The target was a WG repeat-containing protein. The site was a largely nonpolar surface formed by a short helix near its N-terminus and the adjoining strands and loops, and the binder was a helical miniprotein of 90 residues.

Target sequence: MKNNQAVFDIFFDNIARYDNFISVTIANKIGVMDENLNWLILPKFEEFKKLGKNHYQITLDGKIGLLDGNLHTILEPKYDYIGENFINGFAKIGLNDKYGFIGENGEIIEPRFDF

Starting binder: DNNADAILSRFGGLSKKEIQEKYVEMLEKVEKLAEEAGDEEYKKMKEFFKKLKKKMKEKVLSKKELEDFFKKNGIDIKEFRELMPKYLSQ

A model of the two together, with the target as the first chain:
């Protein structure tokens, strides 16, 4: 389509579609809307991106957290990094030069291991 | 994938007019909070908000029409955008 819907091209810095919602970026803050353009998450995240099949990595105040596929928080944004994928159901998480693990269902081994 | 028209016209089944109406509702929420806060940037743009909402309620606007409207009124699109999360994130 050669002509974009001007509302979203003019008013949003970026827009991305996911299964049942969209993320929108306004002045470098990311929020999430449902299919009827109701806010599910008000624009506050510095990053919002897919991790694995059914999870979303978020960044808030420079710290990394994780949402499940229904946008419920399974890892509060308190961590320095998260691995790029789940391996055997776990992704590595890091804090203060230690690492731990977060499971796909929120099972957590808090960072305590040396690299 | 970043073509907003293609994404939104296939997502949720909303018409272009309905999409514009949803954005007007967002503008009205931002205005209410900015007015209550005495926001100085909003005060500078208050007449523009009124004109923009009126224009968007009258017809579906193209990207070019909106760009020209911002230019005609001397409003920087980036500065206008910054007002949104300031009040939406509260």
């Amino acid at each position: 389509m050669k002509n974009n819907q001007a509302v979203f091209d003019i008013f949003f810095d970026n827009i991305a579609r996911y299964d049942n919602f969209i993320s929108v970026t306004i002045a470098n803050k990311i929020g999430v809307m449902d299919e009827n353009l109701n806010w599910l998450i008000l624009p506050k995240f510095e990053e919002f991106k897919k991790l694995g099949k059914n999870h979303y990595q978020i960044t808030l105040d420079g710290k990394i957290g994780l949402l499940d596929g229904n946008l419920h928080t399974i890892l509060e944004p308190k961590y320095d990094y998260i691995g790029e994928n789940f391996i055997n159901g776990f992704a590595k998480i890091g804090l203060n030069d230690k690492y731990g693990f977060i499971g796909e269902n929120g099972e957590i081994i808090e960072p305590r291991f040396d690299f | 994938d970043n073509n907003a028209d293609a994404i939104l016209s296939r997502f949720g089944g909303l018409s272009k007019k309905e999409i514009q109406e949803k954005y007007v509702e967002m503008l009205e929420k931002v205005e209410k909070l900015a007015e209550e806060a005495g926001d100085e940037e909003y005060k500078k743009m208050k007449e523009f908000f009124k004109k923009l909402k009126k224009k968007m309620k009258e017809k579906v606007l193209s990207k070019k029409e909106l760009e020209d409207f911002f230019k005609k009124n001397g409003i920087d699109i980036k500065e206008f955008r910054e007002l949104m999360p300031k009040y939406l994130s509260q």

All structures and binding outcomes here were predicted by computer, not measured.

In the starting design, binder helices 2 to 5 gathered around target Val7, Ile10 and Phe11. Helix 1 lay against target Phe8, Ile15 and Arg17, while helix 5 continued past target Ile26 and Ala27. This design was the first baseline, and each mutant was compared with the best design up to that point.

Y23M, in binder helix 2, was expected to enhance affinity. Tyr23 had rested against target Val7 and Phe11, and methionine kept both while also reaching target Phe12. Binder Met26 and Leu27 now met target Phe11, as binder Leu52 and Leu66 lost touch with it. A flexible nonpolar chain may have fitted among these aromatic residues more easily than a rigid ring carrying a hydroxyl. The mutant became the baseline.

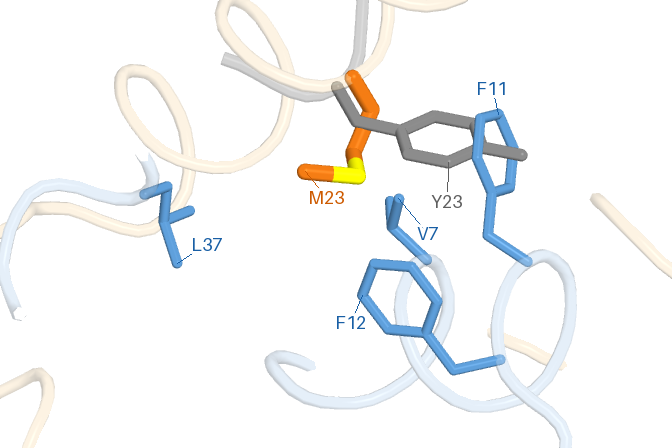
Y23M beside target Val7, Phe11, Phe12 and Leu37, with the old side chain gray, the new one orange and target residues blue. These views use one predicted model apiece and draw its polar contacts as dashes; the description keeps to bonds found in a majority of the models.

P85D, in helix 5, made the binder far less likely to bind, by the model. Pro85 had sat against target Ile26, Ala27 and Lys29, but with aspartate no reliable binding arrangement emerged. Although the lysine offered a possible charge partner, shielding a carboxylate from water beside the nonpolar isoleucine and alanine was probably too costly. The baseline kept its proline.

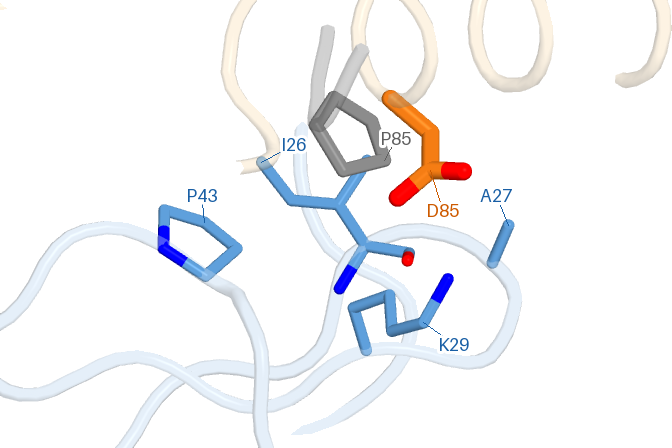
P85D with target Ile26, Ala27, Lys29 and Pro43.

For R10N, in the loop after helix 1, the predicted effect was positive. Binder Arg10 had only grazed target Arg17, whereas Asn10 hydrogen-bonded to it through the binder's backbone. New hydrogen bonds also linked binder Asn2 to the backbone of target Phe12, and the backbone of binder Ala4 to target Asp9. Removing a positive charge next to another may have let this segment settle closer. The mutation was carried forward.

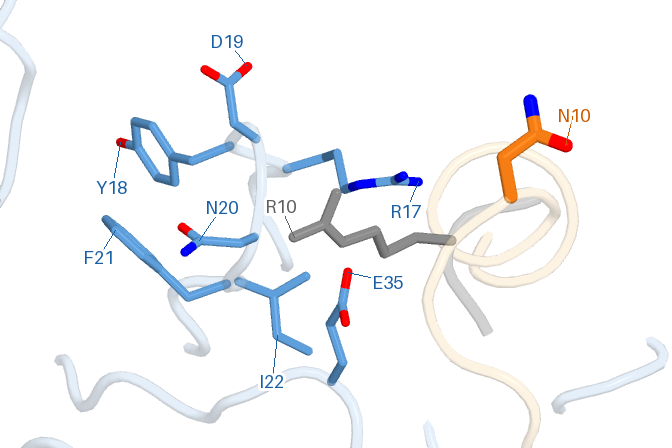
R10N with target Arg17, Ile22, Glu35 and neighboring residues.

I7V, in helix 1, left predicted affinity about the same. Like isoleucine, valine lay against target Ile15 and Arg17 and kept the backbone hydrogen bond to Arg17, and it also touched target Ala16. The shorter branched side chain seemed to do the same job, and Ile7 stayed.

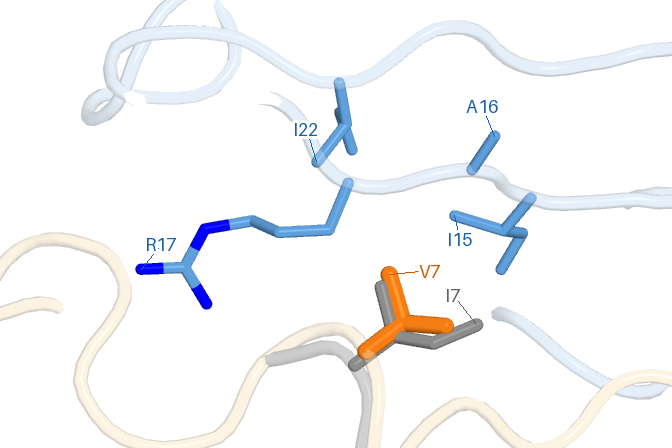
I7V with target Ile15, Ala16, Arg17 and Ile22.

With P85A, the modelled interaction got much stronger. Of proline's partners, target Ile26, Ala27 and Lys29, alanine retained only Ile26. Packing shifted elsewhere too: binder Met84 moved from target Ile26 to Phe11, binder Met56 moved from target Phe11 to Val7, and binder Met26 gained target Met33. Binder Met23 lost target Phe12, so that contact was evidently dispensable.

The shorter reach of Ala85 did not itself explain the gain. Alanine favors helices and restores the backbone NH that proline lacks, so it may have let helix 5 seat better. Aspartate also has that NH, but is charged and a poorer helix former, which could account for its opposite result. This mutant became the baseline.

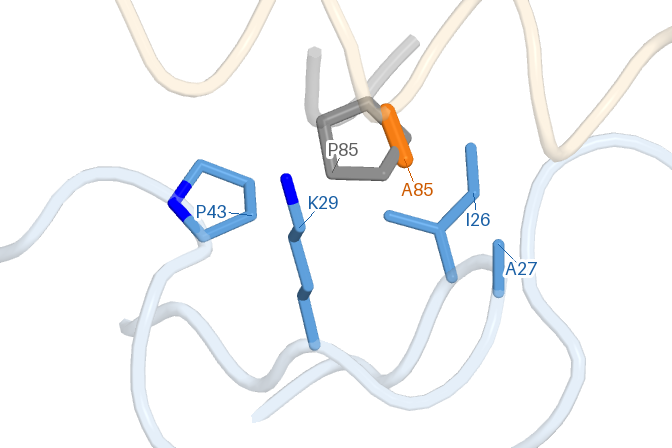
P85A with target Ile26, Ala27, Lys29 and Pro43.

Q90R, at the binder's C-terminus, had no appreciable predicted effect. Glutamine and arginine both merely brushed target Leu42, and the added charge found no partner. The mutation was not kept.

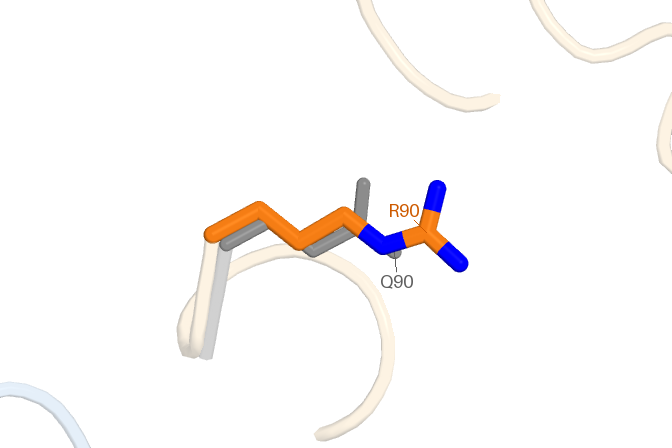
Q90R, with no target residue near enough to be drawn.

K16S, in helix 2, was about as likely to bind as the baseline, by the model. Lys16 had leaned on target Asn4, while the short serine scarcely reached Asn4 or Gln5. Binder Val60 picked up contact with target Asn4. The lysine appeared to contribute little at this polar edge, but with nothing gained it remained.

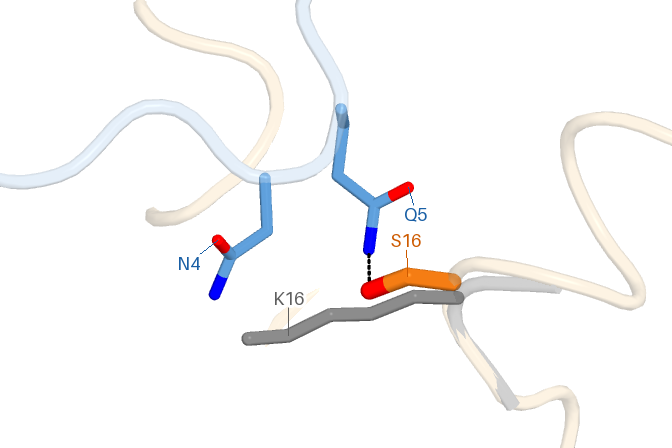
K16S with target Asn4 and Gln5.

The modelled interaction held steady with I19N, also in helix 2. Isoleucine had contacted target Leu37. Asparagine kept that contact, touched target Phe8 and hydrogen-bonded to target Gln5. Meanwhile, binder Leu14 lost target Leu37, and binder Ile7 lost its packing against target Arg17. The new hydrogen bond may only have offset these losses and the cost of placing an amide among nonpolar groups. Ile19 was retained.

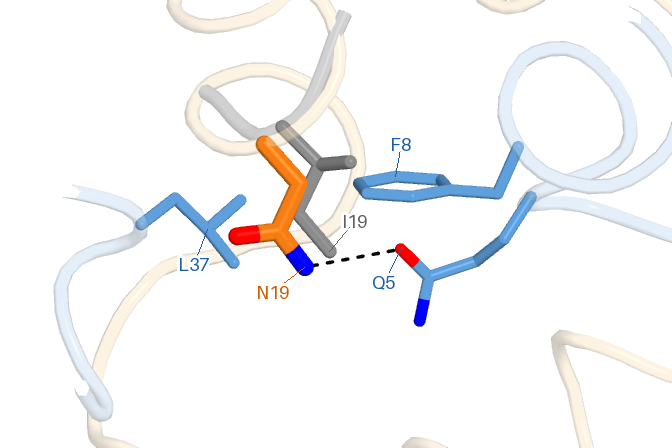
I19N with target Gln5, Phe8 and Leu37.

E67I, in helix 4, was expected to leave affinity essentially unchanged. Glutamate had been at the margin of target Ile10, and isoleucine made fuller contact with it. The pairing was chemically suitable, but binder Leu66, Phe70 and Ile77 already covered that residue, perhaps leaving little to gain. The baseline stood.

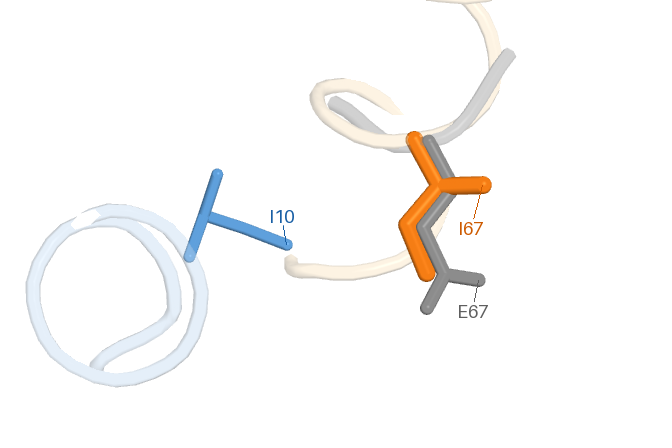
E67I with target Ile10.

For F80W, in helix 5, the predicted effect was neutral. Phenylalanine had contacted target Phe11, and the larger indole spanned both Ile10 and Phe11. However, binder Ile77 lost target Ile10 and binder Arg81 lost target Phe11. The bigger ring seemed to redistribute packing among its neighbors, and it was not adopted.

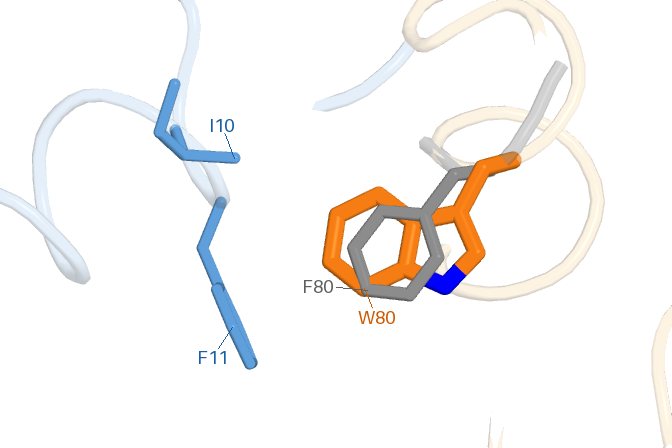
F80W with target Ile10 and Phe11.

K16H made little difference to predicted binding. Where lysine had touched only target Asn4, histidine also lay against target Gln5 and hydrogen-bonded to it. A hydrogen bond at an exposed edge competes with water, which may be why it brought no benefit. Lys16 stayed.

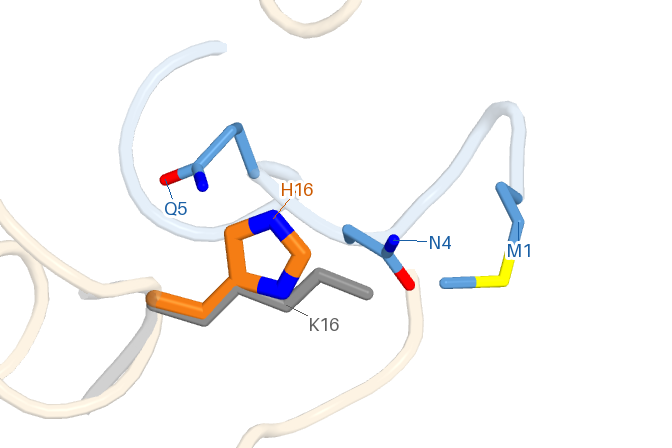
K16H with target Met1, Asn4 and Gln5.

I7S left the modelled interaction about as strong as before. Serine made no stable contact with the target, giving up isoleucine's packing against target Ile15 and Arg17 and the backbone hydrogen bond to Arg17. The segment rearranged: binder Leu8 took up target Ile15, the backbone of binder Ser9 bonded to target Gln5, and binder Phe11 reached target Leu37. These substitutes may have compensated, suggesting that helix 1 had more than one workable placement. The baseline was unchanged.

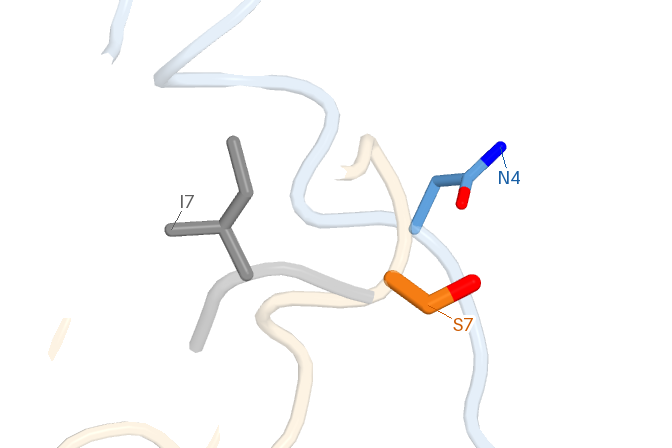
I7S with target Asn4, showing the old binder laid onto the new pose.

F70W, in helix 4, was neither more nor less likely to bind, by the model. Both rings sat against target Ile10. Binder Met23 and Met26 gained contact with target Phe12 and Phe11, respectively, while binder Arg81 lost target Phe11. The extra bulk was accommodated but reached no new partner, and Phe70 was kept.

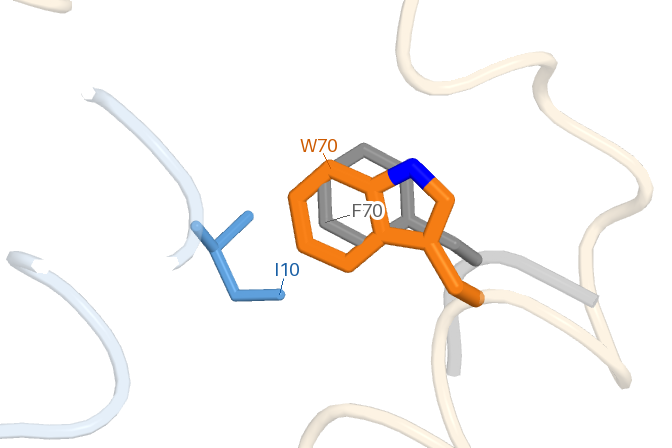
F70W with target Ile10.

With N2D, near the binder's N-terminus, predicted affinity hardly moved. Asn2 had hydrogen-bonded to the backbone of target Asp9, Phe12, Asp13 and Asn14, and had nestled against target Asp9, Asn14 and Ile15. Aspartate, which lacks the amide donor and brings negative charge to an acidic patch, made only glancing contact. The contacts did not explain why this cost so little, though a mobile chain end may contribute less than its hydrogen bonds suggest. Asn2 remained.

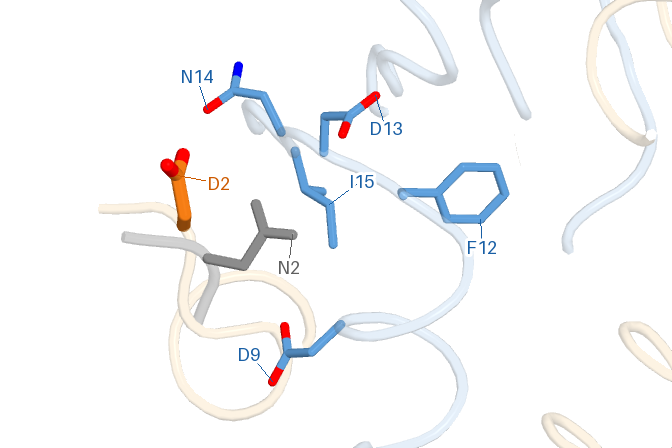
N2D with target Asp9, Phe12, Asp13, Asn14 and Ile15.

N2H likewise had a negligible predicted effect. Histidine rested against target Asp13 and Asn14 without any of asparagine's hydrogen bonds. Together with the aspartate result, this suggested that the network was optional. The mutation was not carried forward.

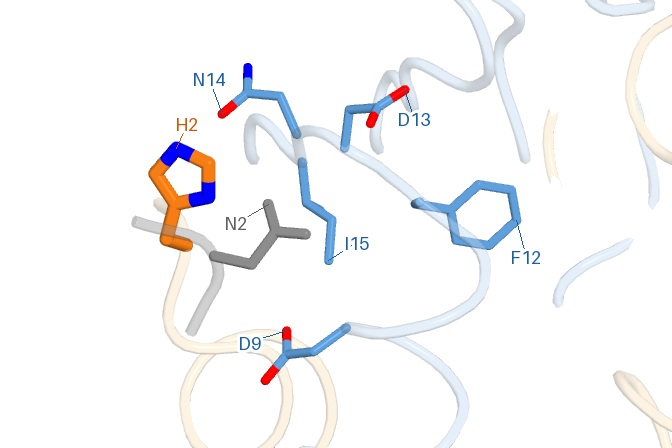
N2H with target Asp9, Phe12, Asp13, Asn14 and Ile15.

K16F was expected to bind about as well as the baseline. The ring extended lysine's contact with target Asn4 to Gln5, while binder Leu8 lost that glutamine. With charged, small, polar and aromatic side chains all faring alike, binder position 16 appeared to be peripheral. The lysine was kept.

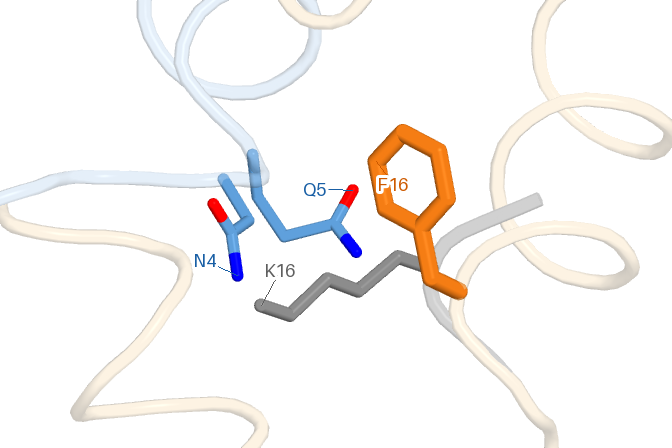
K16F with target Asn4 and Gln5.

The best design overall was therefore the P85A mutant, which also carried Y23M and R10N. Its interface was modelled with confidence, and it was predicted to be far more likely to bind than the starting design.

Final binder: DNNADAILSNFGGLSKKEIQEKMVEMLEKVEKLAEEAGDEEYKKMKEFFKKLKKKMKEKVLSKKELEDFFKKNGIDIKEFRELMAKYLSQ

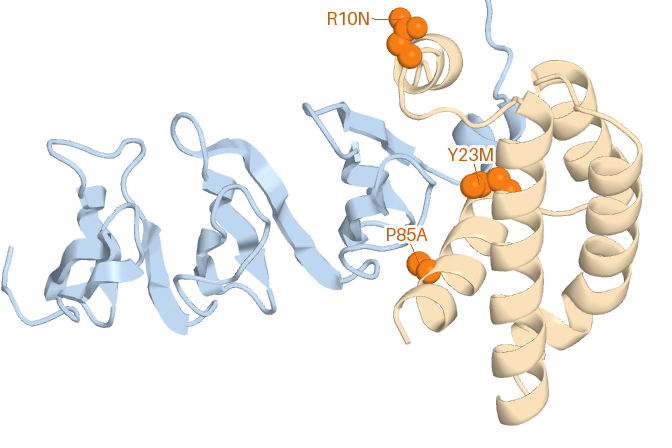
The final complex, with the target pale blue, the binder pale orange and the side chains that differ from the start as orange spheres.

The predictions favored a nonpolar cradle for the target's short helix. Binder Met23, Leu27, Phe80 and Met84 surrounded target Phe11, binder Leu66, Phe70 and Ile77 covered target Ile10, and binder Met26 reached target Phe12, Met33 and Trp39. At the flanks, binder Phe11 lay against target Arg17 and Ile22, and binder Arg81 formed a salt bridge with target Asp13. Of these positions, only 23, 70 and 80 were varied, so the other roles rested on modelled contacts alone.

The clearest predicted preferences were for a small, uncharged, helix-forming residue at binder position 85 beside target Ile26, flexible methionine over tyrosine at 23, and neutral asparagine over arginine at 10 beside target Arg17. Aspartate at 85 was the substitution to avoid. Binder positions 2, 7, 16, 19, 67 and 90 tolerated the changes tried, and neither larger rings at 70 and 80 nor extra hydrogen bonds to target Gln5 improved predicted binding.